User: The target is a DUF302 domain-containing protein from unclassified Actinomycetota.

Target sequence: MRMGELSVILDQPLEKAEASVRHALKEQGFGVLTEIDVAQVFKDKLDVTRRPLKILGACNPVMANEAISRDIDVALVLPCNVVLDAVSDTQTVVSIADPMTIMPGADLSDLVDQAKKRLAAVVETLAKPGPTVEPGLVD

Starting minibinder: GSSNDDELLRLARELLRSTQDFDRAQEEFLRLVREQGEDSDEVRRAYRRFQRAIIRFFRSFRRFLRNNDDDDDDDDDDDQ

Co-folded model of the target and the binder:
């Protein structure tokens, strides 16, 4: 299930995995700003067929604004990207780029640590089996 | 023109290559996790390689998006 600090395999097809990811991101204060169907890009631009691959661009606006205020070049590497790869009809791998690797500046380390903690919490939430409530028992 | 179309095609090929590298790194990482669990030194090294492949993939992806969607149509007109 969890496969590293920022990666998880879900026993869900892509559409259900995306819904779970969007929910877990929102719980951690991230909004989804962009959505790109990468497999469709390959088909459209190169006539190459690949299994479904989607990127969600996730941003915590309070943290992003603070990071950009300290270093405007941070805008070049935001939003944080979440990859959803439908490795089979029933399984989706979700992976998040480690913010410590993409923003290595010393002046940003506290924000980077906070972002990584929140993104790791997204992965922990996703690592639980299915929804946290049974169907028909939702509040 | 044709030089802009050539650049977009070049970026799409770079994106495809980085996606193929991402696919290989992901597959190796998943295989090792299944075989050895998440605490092996080999799995930790594979995870770091996979994270580097993710970063390269996102970098290629952003370059492609800038040239396909938004090449900053604001900067040329405002200051001149």
């Amino acid at each position: 299930m969890r496969m590293g600090e920022l990666s998880v395999i879900l026993d869900q097809p892509l559409e259900k995995a995306e819904a779970s990811v969007r929910h877990a991101l929102k719980e951690q204060g991230f909004g989804v700003l962009t959505e790109i169907d990468v497999a469709q890009v390959f088909k459209d631009k190169l006539d190459v067929t690949r299994r479904p691959l989607k990127i969600l661009g996730a941003c915590n606006p309070v943290m992003a604004n603070e990071a950009i205020s300290r270093d405007i070049d941070v805008a070049l590497v935001l939003p944080c990207n979440v990859v959803l790869d439908a490795v089979s009809d029933t399984q989706t791998v979700v992976s998040i780029a480690d913010p410590m690797t993409i923003m290595p500046g010393a002046d940003l380390s506290d924000l980077v640590d906070q972002a990584k903690k929140r993104l790791a919490a997204v992965v922990e939430t996703l690592a639980k089996p299915g929804p946290t409530v049974e169907p028909g028992l939702v509040d | 023109g044709s030089s802009n179309d050539d650049e977009l095609l070049r970026l799409a090929r770079e994106l495809l290559r980085s996606t193929q590298d991402f696919d290989r790194a992901q597959e190796e990482f998943l295989r090792l996790v299944r075989e050895q669990g998440e605490d092996s030194d080999e799995v930790r090294r594979a995870y770091r390689r996979f994270q580097r492949a993710i970063i390269r993939f996102f970098r290629s992806f952003r370059r492609f998006l800038r040239n396909n969607d938004d090449d900053d149509d604001d900067d040329d007109d405002d200051d001149q």

All structures and binding changes discussed here are a computational model's predictions, not experimental observations.

What does Q51N do to the binder?

Reply: Predicted binding is weaker, so the starting design remains the incumbent. Q51, on the binder's second helix, hydrogen bonds to the backbone of target I96 and D98. Asparagine keeps the amide but is one carbon shorter, and it makes no lasting contact, probably because it cannot reach. A new contact between binder F61 and target V38 does not make up the difference.

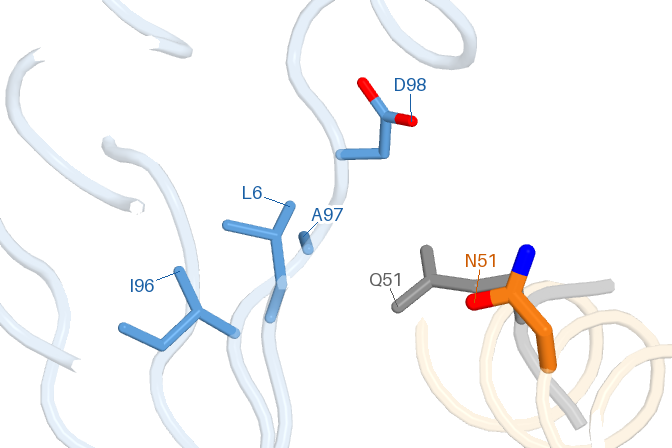
Q51N near target I96, A97 and D98, with the old side chain gray, the new one orange and the target's residues blue. Dashes in these pictures mark polar contacts in a single prediction; the description keeps to bonds found in a majority of the models.

User: What about D72E?

Reply: The mutant scores level with the incumbent and is not kept. Position 72 lies in the binder's acidic tail, where neither aspartate nor glutamate settles against the target.

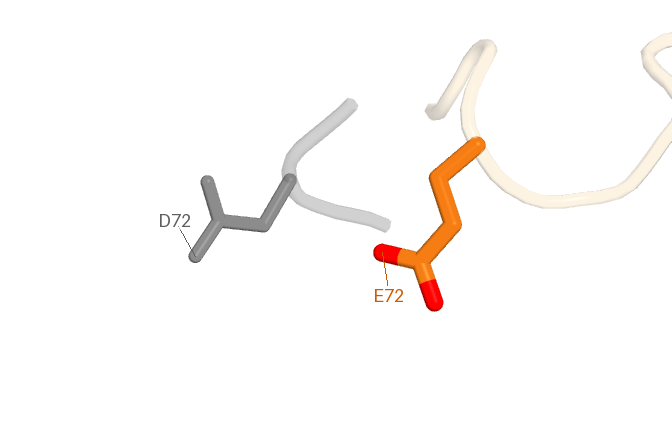
D72E, with the old binder laid onto the new pose and no target residue close enough to draw.

User: And D23G, in the first helix?

Reply: Predicted affinity is essentially unchanged, and the incumbent stays. D23 forms salt bridges with target R50 and R51 but also lies near the like-charged D85. Glycine gives up attraction and repulsion together, which may roughly cancel. The model also loses the hydrogen bonds of binder Q51 and the contact of binder F50 with target S95, and the contacts do not explain why that costs so little.

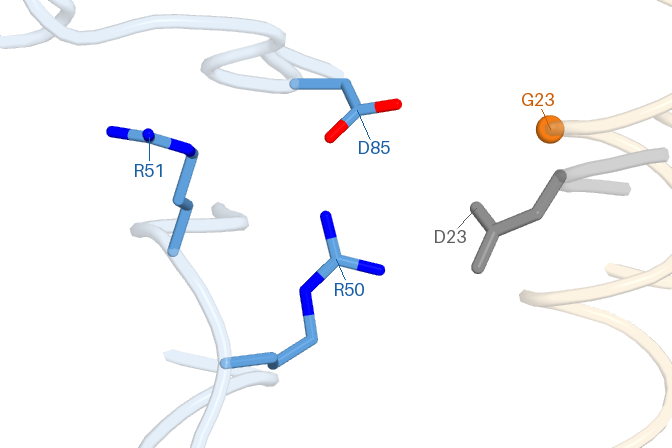
D23G beside target R50, R51 and D85.

User: How does V33F+Q51F fare?

Reply: It is disfavored by the calculation and dropped. Binder V33 only grazes target M3, while Q51 bonds to the target backbone, which a phenylalanine side chain cannot do. The mutant has no reliable pose, so its contacts cannot be read, and either substitution could be responsible.

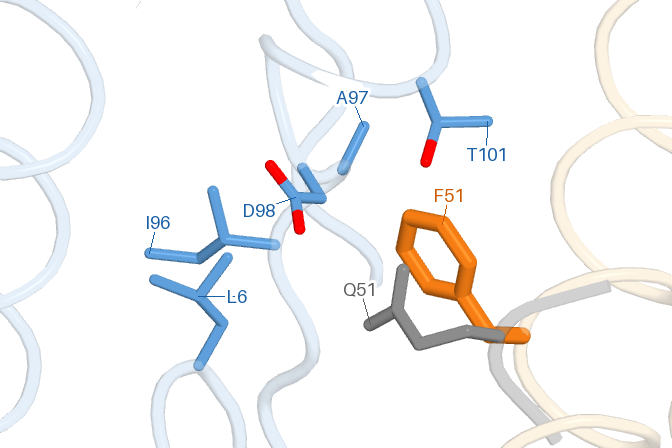
Q51F with target I96, A97, D98 and T101.

User: What happens with L30Y?

Reply: Predicted binding is about the same, so L30 stays. This first-helix leucine rests against target M3, and the longer tyrosine reaches I9 as well. Elsewhere, contacts are traded: binder F61 gains target V38 and V41, for example, while binder A12 loses target L46. The ring fits, with no net benefit.

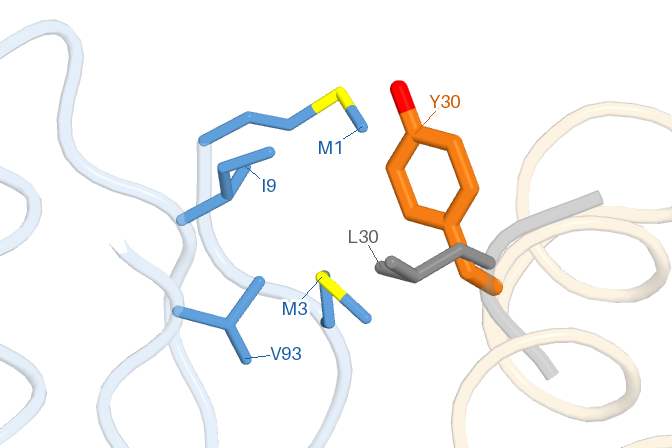
L30Y among target M1, M3, I9 and V93.

User: And its neighbor, with F29W?

Reply: This mutant is predicted to bind more tightly and becomes the incumbent. F29 lies against M3 near the target's N-terminus. Tryptophan keeps that contact and extends to S7 on the adjoining strand, so its broader ring probably covers surface that phenylalanine leaves open.

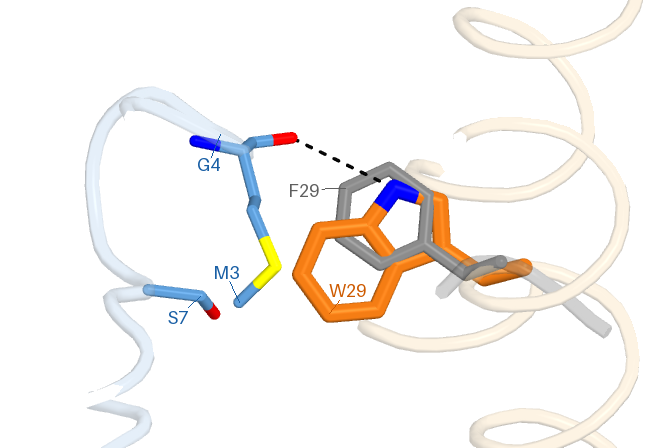
W29 in place of F29, next to target M3, G4 and S7.

User: What does R62K do on that background?

Reply: Predicted affinity is higher, and K62 joins W29 in the incumbent. At this second-helix position, arginine and lysine both carry a positive charge and both hydrogen bond to the backbone of target L76. The only other change is that binder F61 loses touch with target I55, so the contacts do not account for the gain.

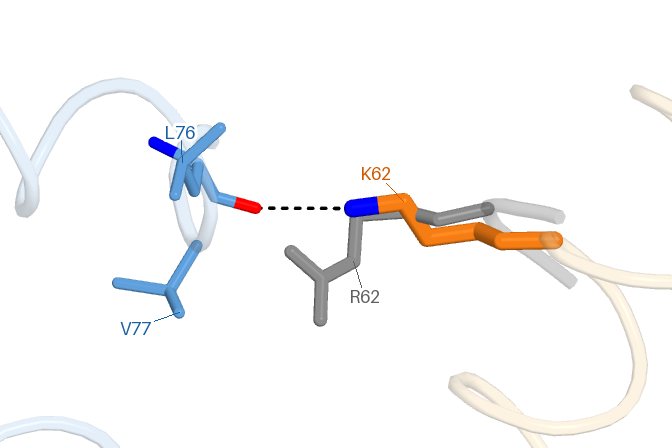
R62K near target L76 and V77.

User: How about E38K+R44K?

Reply: The calculation shows no real preference, and neither substitution is kept. E38, in the loop between the binder's helices, just brushes target R2 and M3. Lysine there puts a positive charge near R2, with no evident penalty for the pair, perhaps because an exposed loop can adjust. Binder position 44 has no persistent target contact with either side chain.

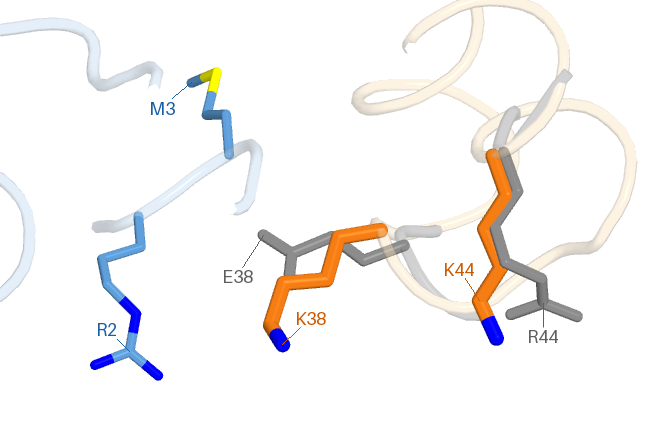
E38K+R44K, with target R2 and M3.

User: What is the result of L15Y+F58V?

Reply: It scores below the incumbent and is set aside. On the first helix, tyrosine keeps L15's contact with target F42 and adds L46. On the second, F58 lies against target I55 and N81, whereas valine reaches only N81. Valine may leave a gap, or tyrosine may suit its site poorly, and this pair cannot separate the two.

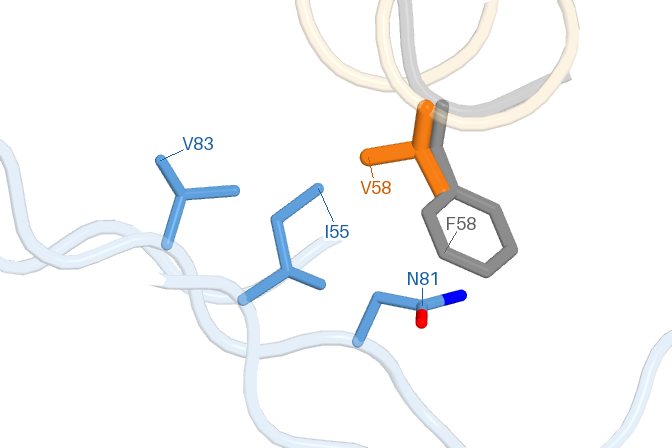
F58V facing target I55, N81 and V83.

User: And Q51I?

Reply: Predicted binding is much weaker, so Q51 stays. Isoleucine cannot hydrogen bond to the backbone of target I96 and D98, and it only skims S7. Binder F22, W29 and F50 also lose contacts, with target V83, S7 and S95 respectively. Together with Q51N, this suggests that the site needs both a polar tip and enough length to deliver it.

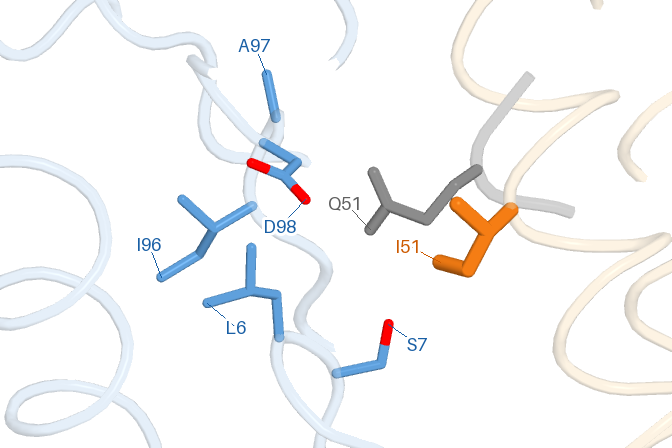
Q51I with target S7, I96, A97 and D98.

User: What comes of A12Q+I54P?

Reply: The calculation strongly disfavors it, and it is discarded. Binder A12 is in marginal contact with target L46, and I54 sits against target A97. The mutant's pose is too uncertain to interpret. Proline in the middle of the second helix is a plausible culprit, since it breaks backbone hydrogen bonding, but it is not tested apart from A12Q.

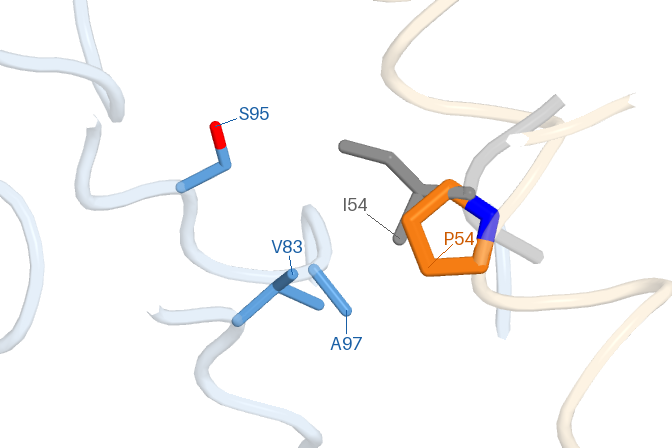
I54P near target V83, S95 and A97.

User: How does A12Y+F58Y compare?

Reply: Predicted affinity is lower, and the incumbent stands. Y12 makes fuller contact with target L46 than alanine does. Y58 retains target I55 and N81 and adds a hydrogen bond to N81, while binder I54 loses target A97. The added bulk may disturb the fit, though the effect cannot be assigned to either tyrosine.

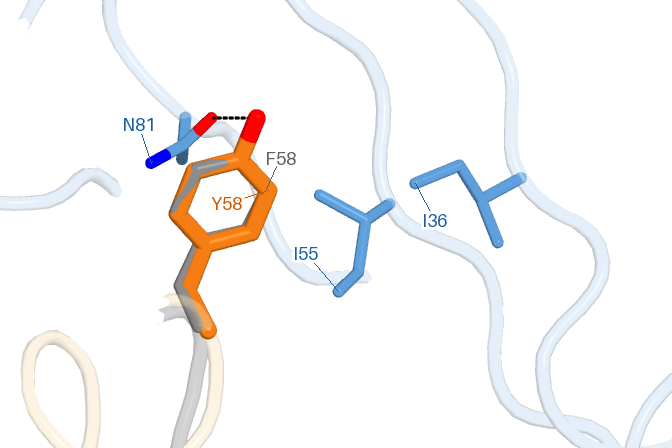
F58Y beside target I36, I55 and N81.

User: What about L15M+F61Y?

Reply: This mutant is predicted to bind more weakly and is not carried forward. M15 keeps target F42 and adds V41. Binder F61 nestles among target I36, V38, V41 and F42, but tyrosine keeps only I36 of these and picks up I55. Its hydroxyl may be unwelcome in such a nonpolar patch, although M15 could also contribute.

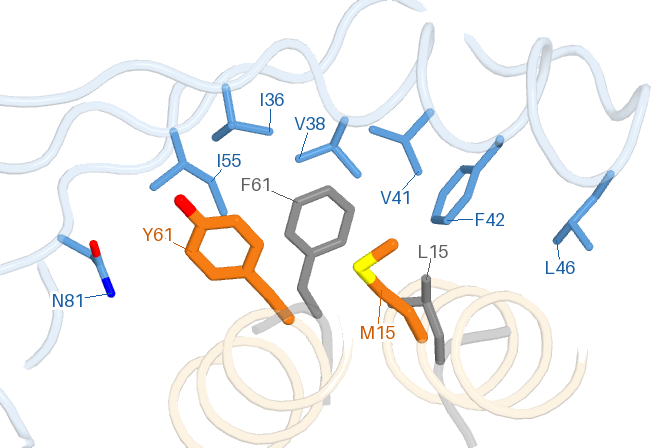
L15M+F61Y with target I36, V38, V41, F42 and I55.

User: Does E7R change anything?

Reply: Predicted binding holds steady, and E7 is retained. This position, early in the binder's first helix, does not engage the target with either side chain, which probably explains why reversing its charge matters so little.

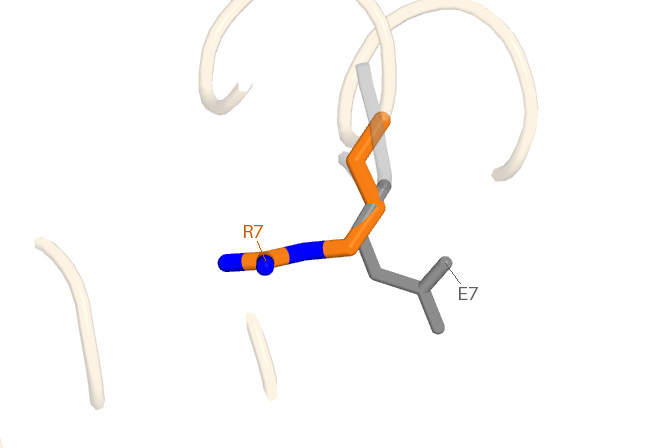
E7R, with no target residue near enough to be shown.

User: And I54L+F61K?

Reply: It scores far below the incumbent and is dropped, with no trustworthy pose to inspect. I54L alters the branching of the side chain that meets target A97. F61K replaces the ring lying among target I36, V38, V41 and F42 with a charged chain. Burying a charge there would be costly, which makes it the likelier cause, but neither substitution is isolated.

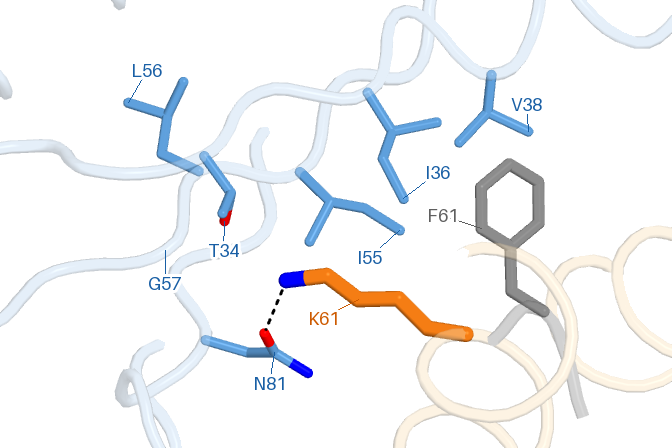
F61K near target I36, V38, I55 and N81.

User: What does Y47D+F58I do?

Reply: Predicted binding is much stronger, and both substitutions enter the incumbent alongside W29 and K62. Y47, on the second helix, touches target G4 and S7 and hydrogen bonds to S7 and the L6 backbone. Aspartate stays against G4 and bonds to the backbone of E5 instead, despite that residue's like charge. I58 keeps target N81 and exchanges I55 for V83.

The first helix gains contacts too: binder W29 reaches target V8, binder L30 meets V93, and binder V33 moves from M3 to R2. The smaller side chains may let the binder settle better against the target's strands, but neither can be credited alone.

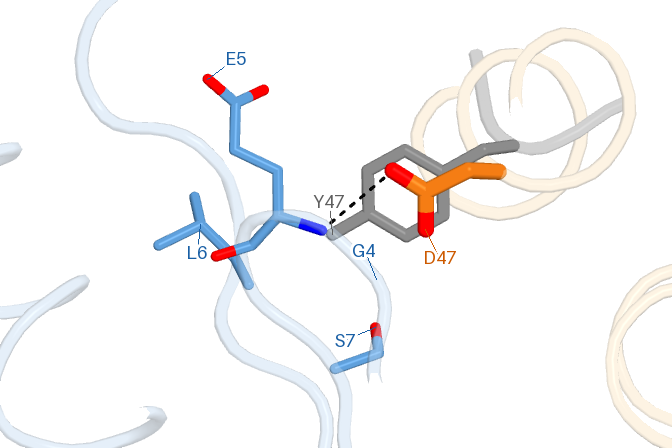
Y47D next to target G4, E5, L6 and S7.

User: How does Q26R fare against that design?

Reply: The two score about equally, so Q26 stays. This first-helix glutamine hydrogen bonds to target D85 and leans on V93. Arginine makes a salt bridge with D85 and adds V87, but it also approaches the positive target R50, and binder D23 loses its bridge to target R51. The gains and losses appear to offset each other.

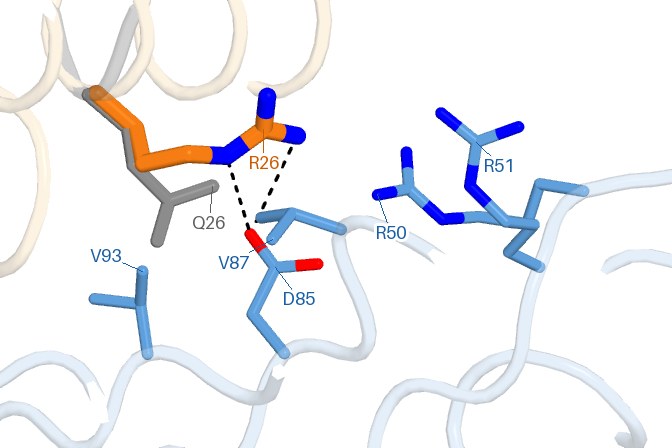
Q26R among target R50, R51, D85, V87 and V93.

User: What about D23F?

Reply: Predicted affinity is far lower, and D23 is kept. Phenylalanine gives up the salt bridges with target R50 and R51 to lie against R50 and L53, and binder R34 loses its hydrogen bond to target Q91. Glycine also removes those bridges yet is neutral, albeit in an earlier background. The likelier problem is therefore a bulky nonpolar ring in a charged site.

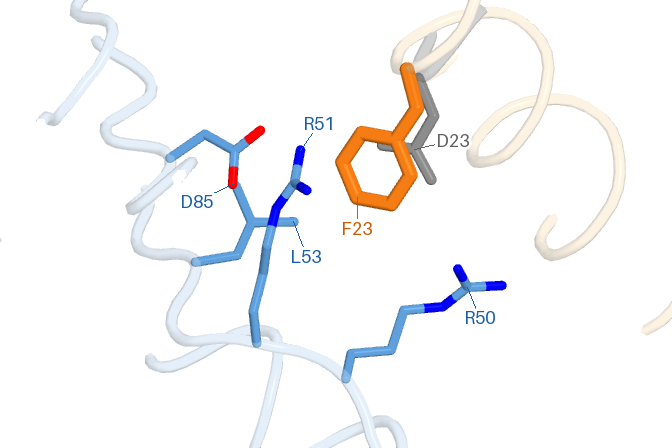
D23F with target R50, R51, L53 and D85.

User: And T19M?

Reply: Predicted binding is much as before, and the incumbent is unchanged. On the first helix, methionine preserves T19's contact with target F42 and stretches to R50. Binder F22 gains target L53, but binder F57 loses both L53 and I55, so the packing seems merely redistributed.

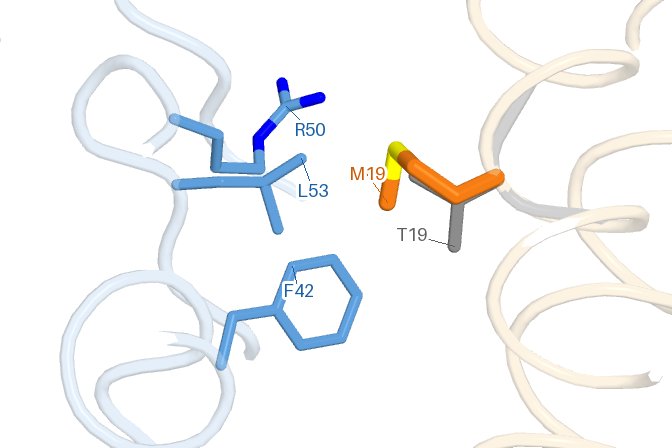
T19M beside target F42, R50 and L53.

User: Which design is best overall, and what does this target want from a binder?

Reply: The best carries F29W+Y47D+F58I+R62K. It scores far above the starting design, and its interface is modelled with confidence.

Final sequence: GSSNDDELLRLARELLRSTQDFDRAQEEWLRLVREQGEDSDEVRRADRRFQRAIIRFIRSFKRFLRNNDDDDDDDDDDDQ

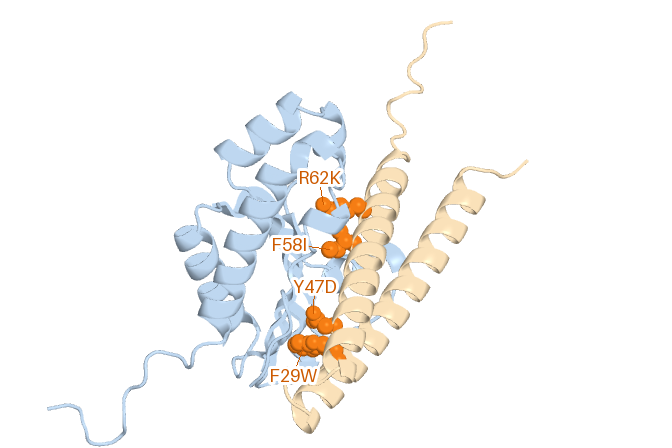
The final complex, with the target pale blue, the binder pale orange and the side chains that differ from the start as orange spheres.

The predictions favor two helices presenting a mostly nonpolar face. Binder F61 covers target I36, V38, V41, F42 and I55, with binder L15, L16, F64 and L65 meeting the nearby target helix. Binder F22, F50, I54, F57 and I58 lie across the target's strands and A97, and binder I55 meets target T101 and I102. Many of these positions are never varied, so their role is inferred from the structure.

The clearest preferences, from single substitutions, are tryptophan at binder position 29 against the target's N-terminal segment, glutamine at 51 to reach the backbone of target I96 and D98, and lysine over arginine at 62, which bonds to target N81 in the final model. Aspartate at 47 and isoleucine at 58 are strongly favored as a pair. Binder D23 and Q26 suit the charged patch of target R50, R51 and D85, though each has a neutral alternative.

The predictions argue against a shorter or nonpolar side chain at 51 and a bulky ring at 23. From paired substitutions, they more tentatively discourage a hydroxyl or charge at 61 and proline at 54. The substitutions tried away from the interface make little difference, and extra contacts or hydrogen bonds do not by themselves raise predicted affinity.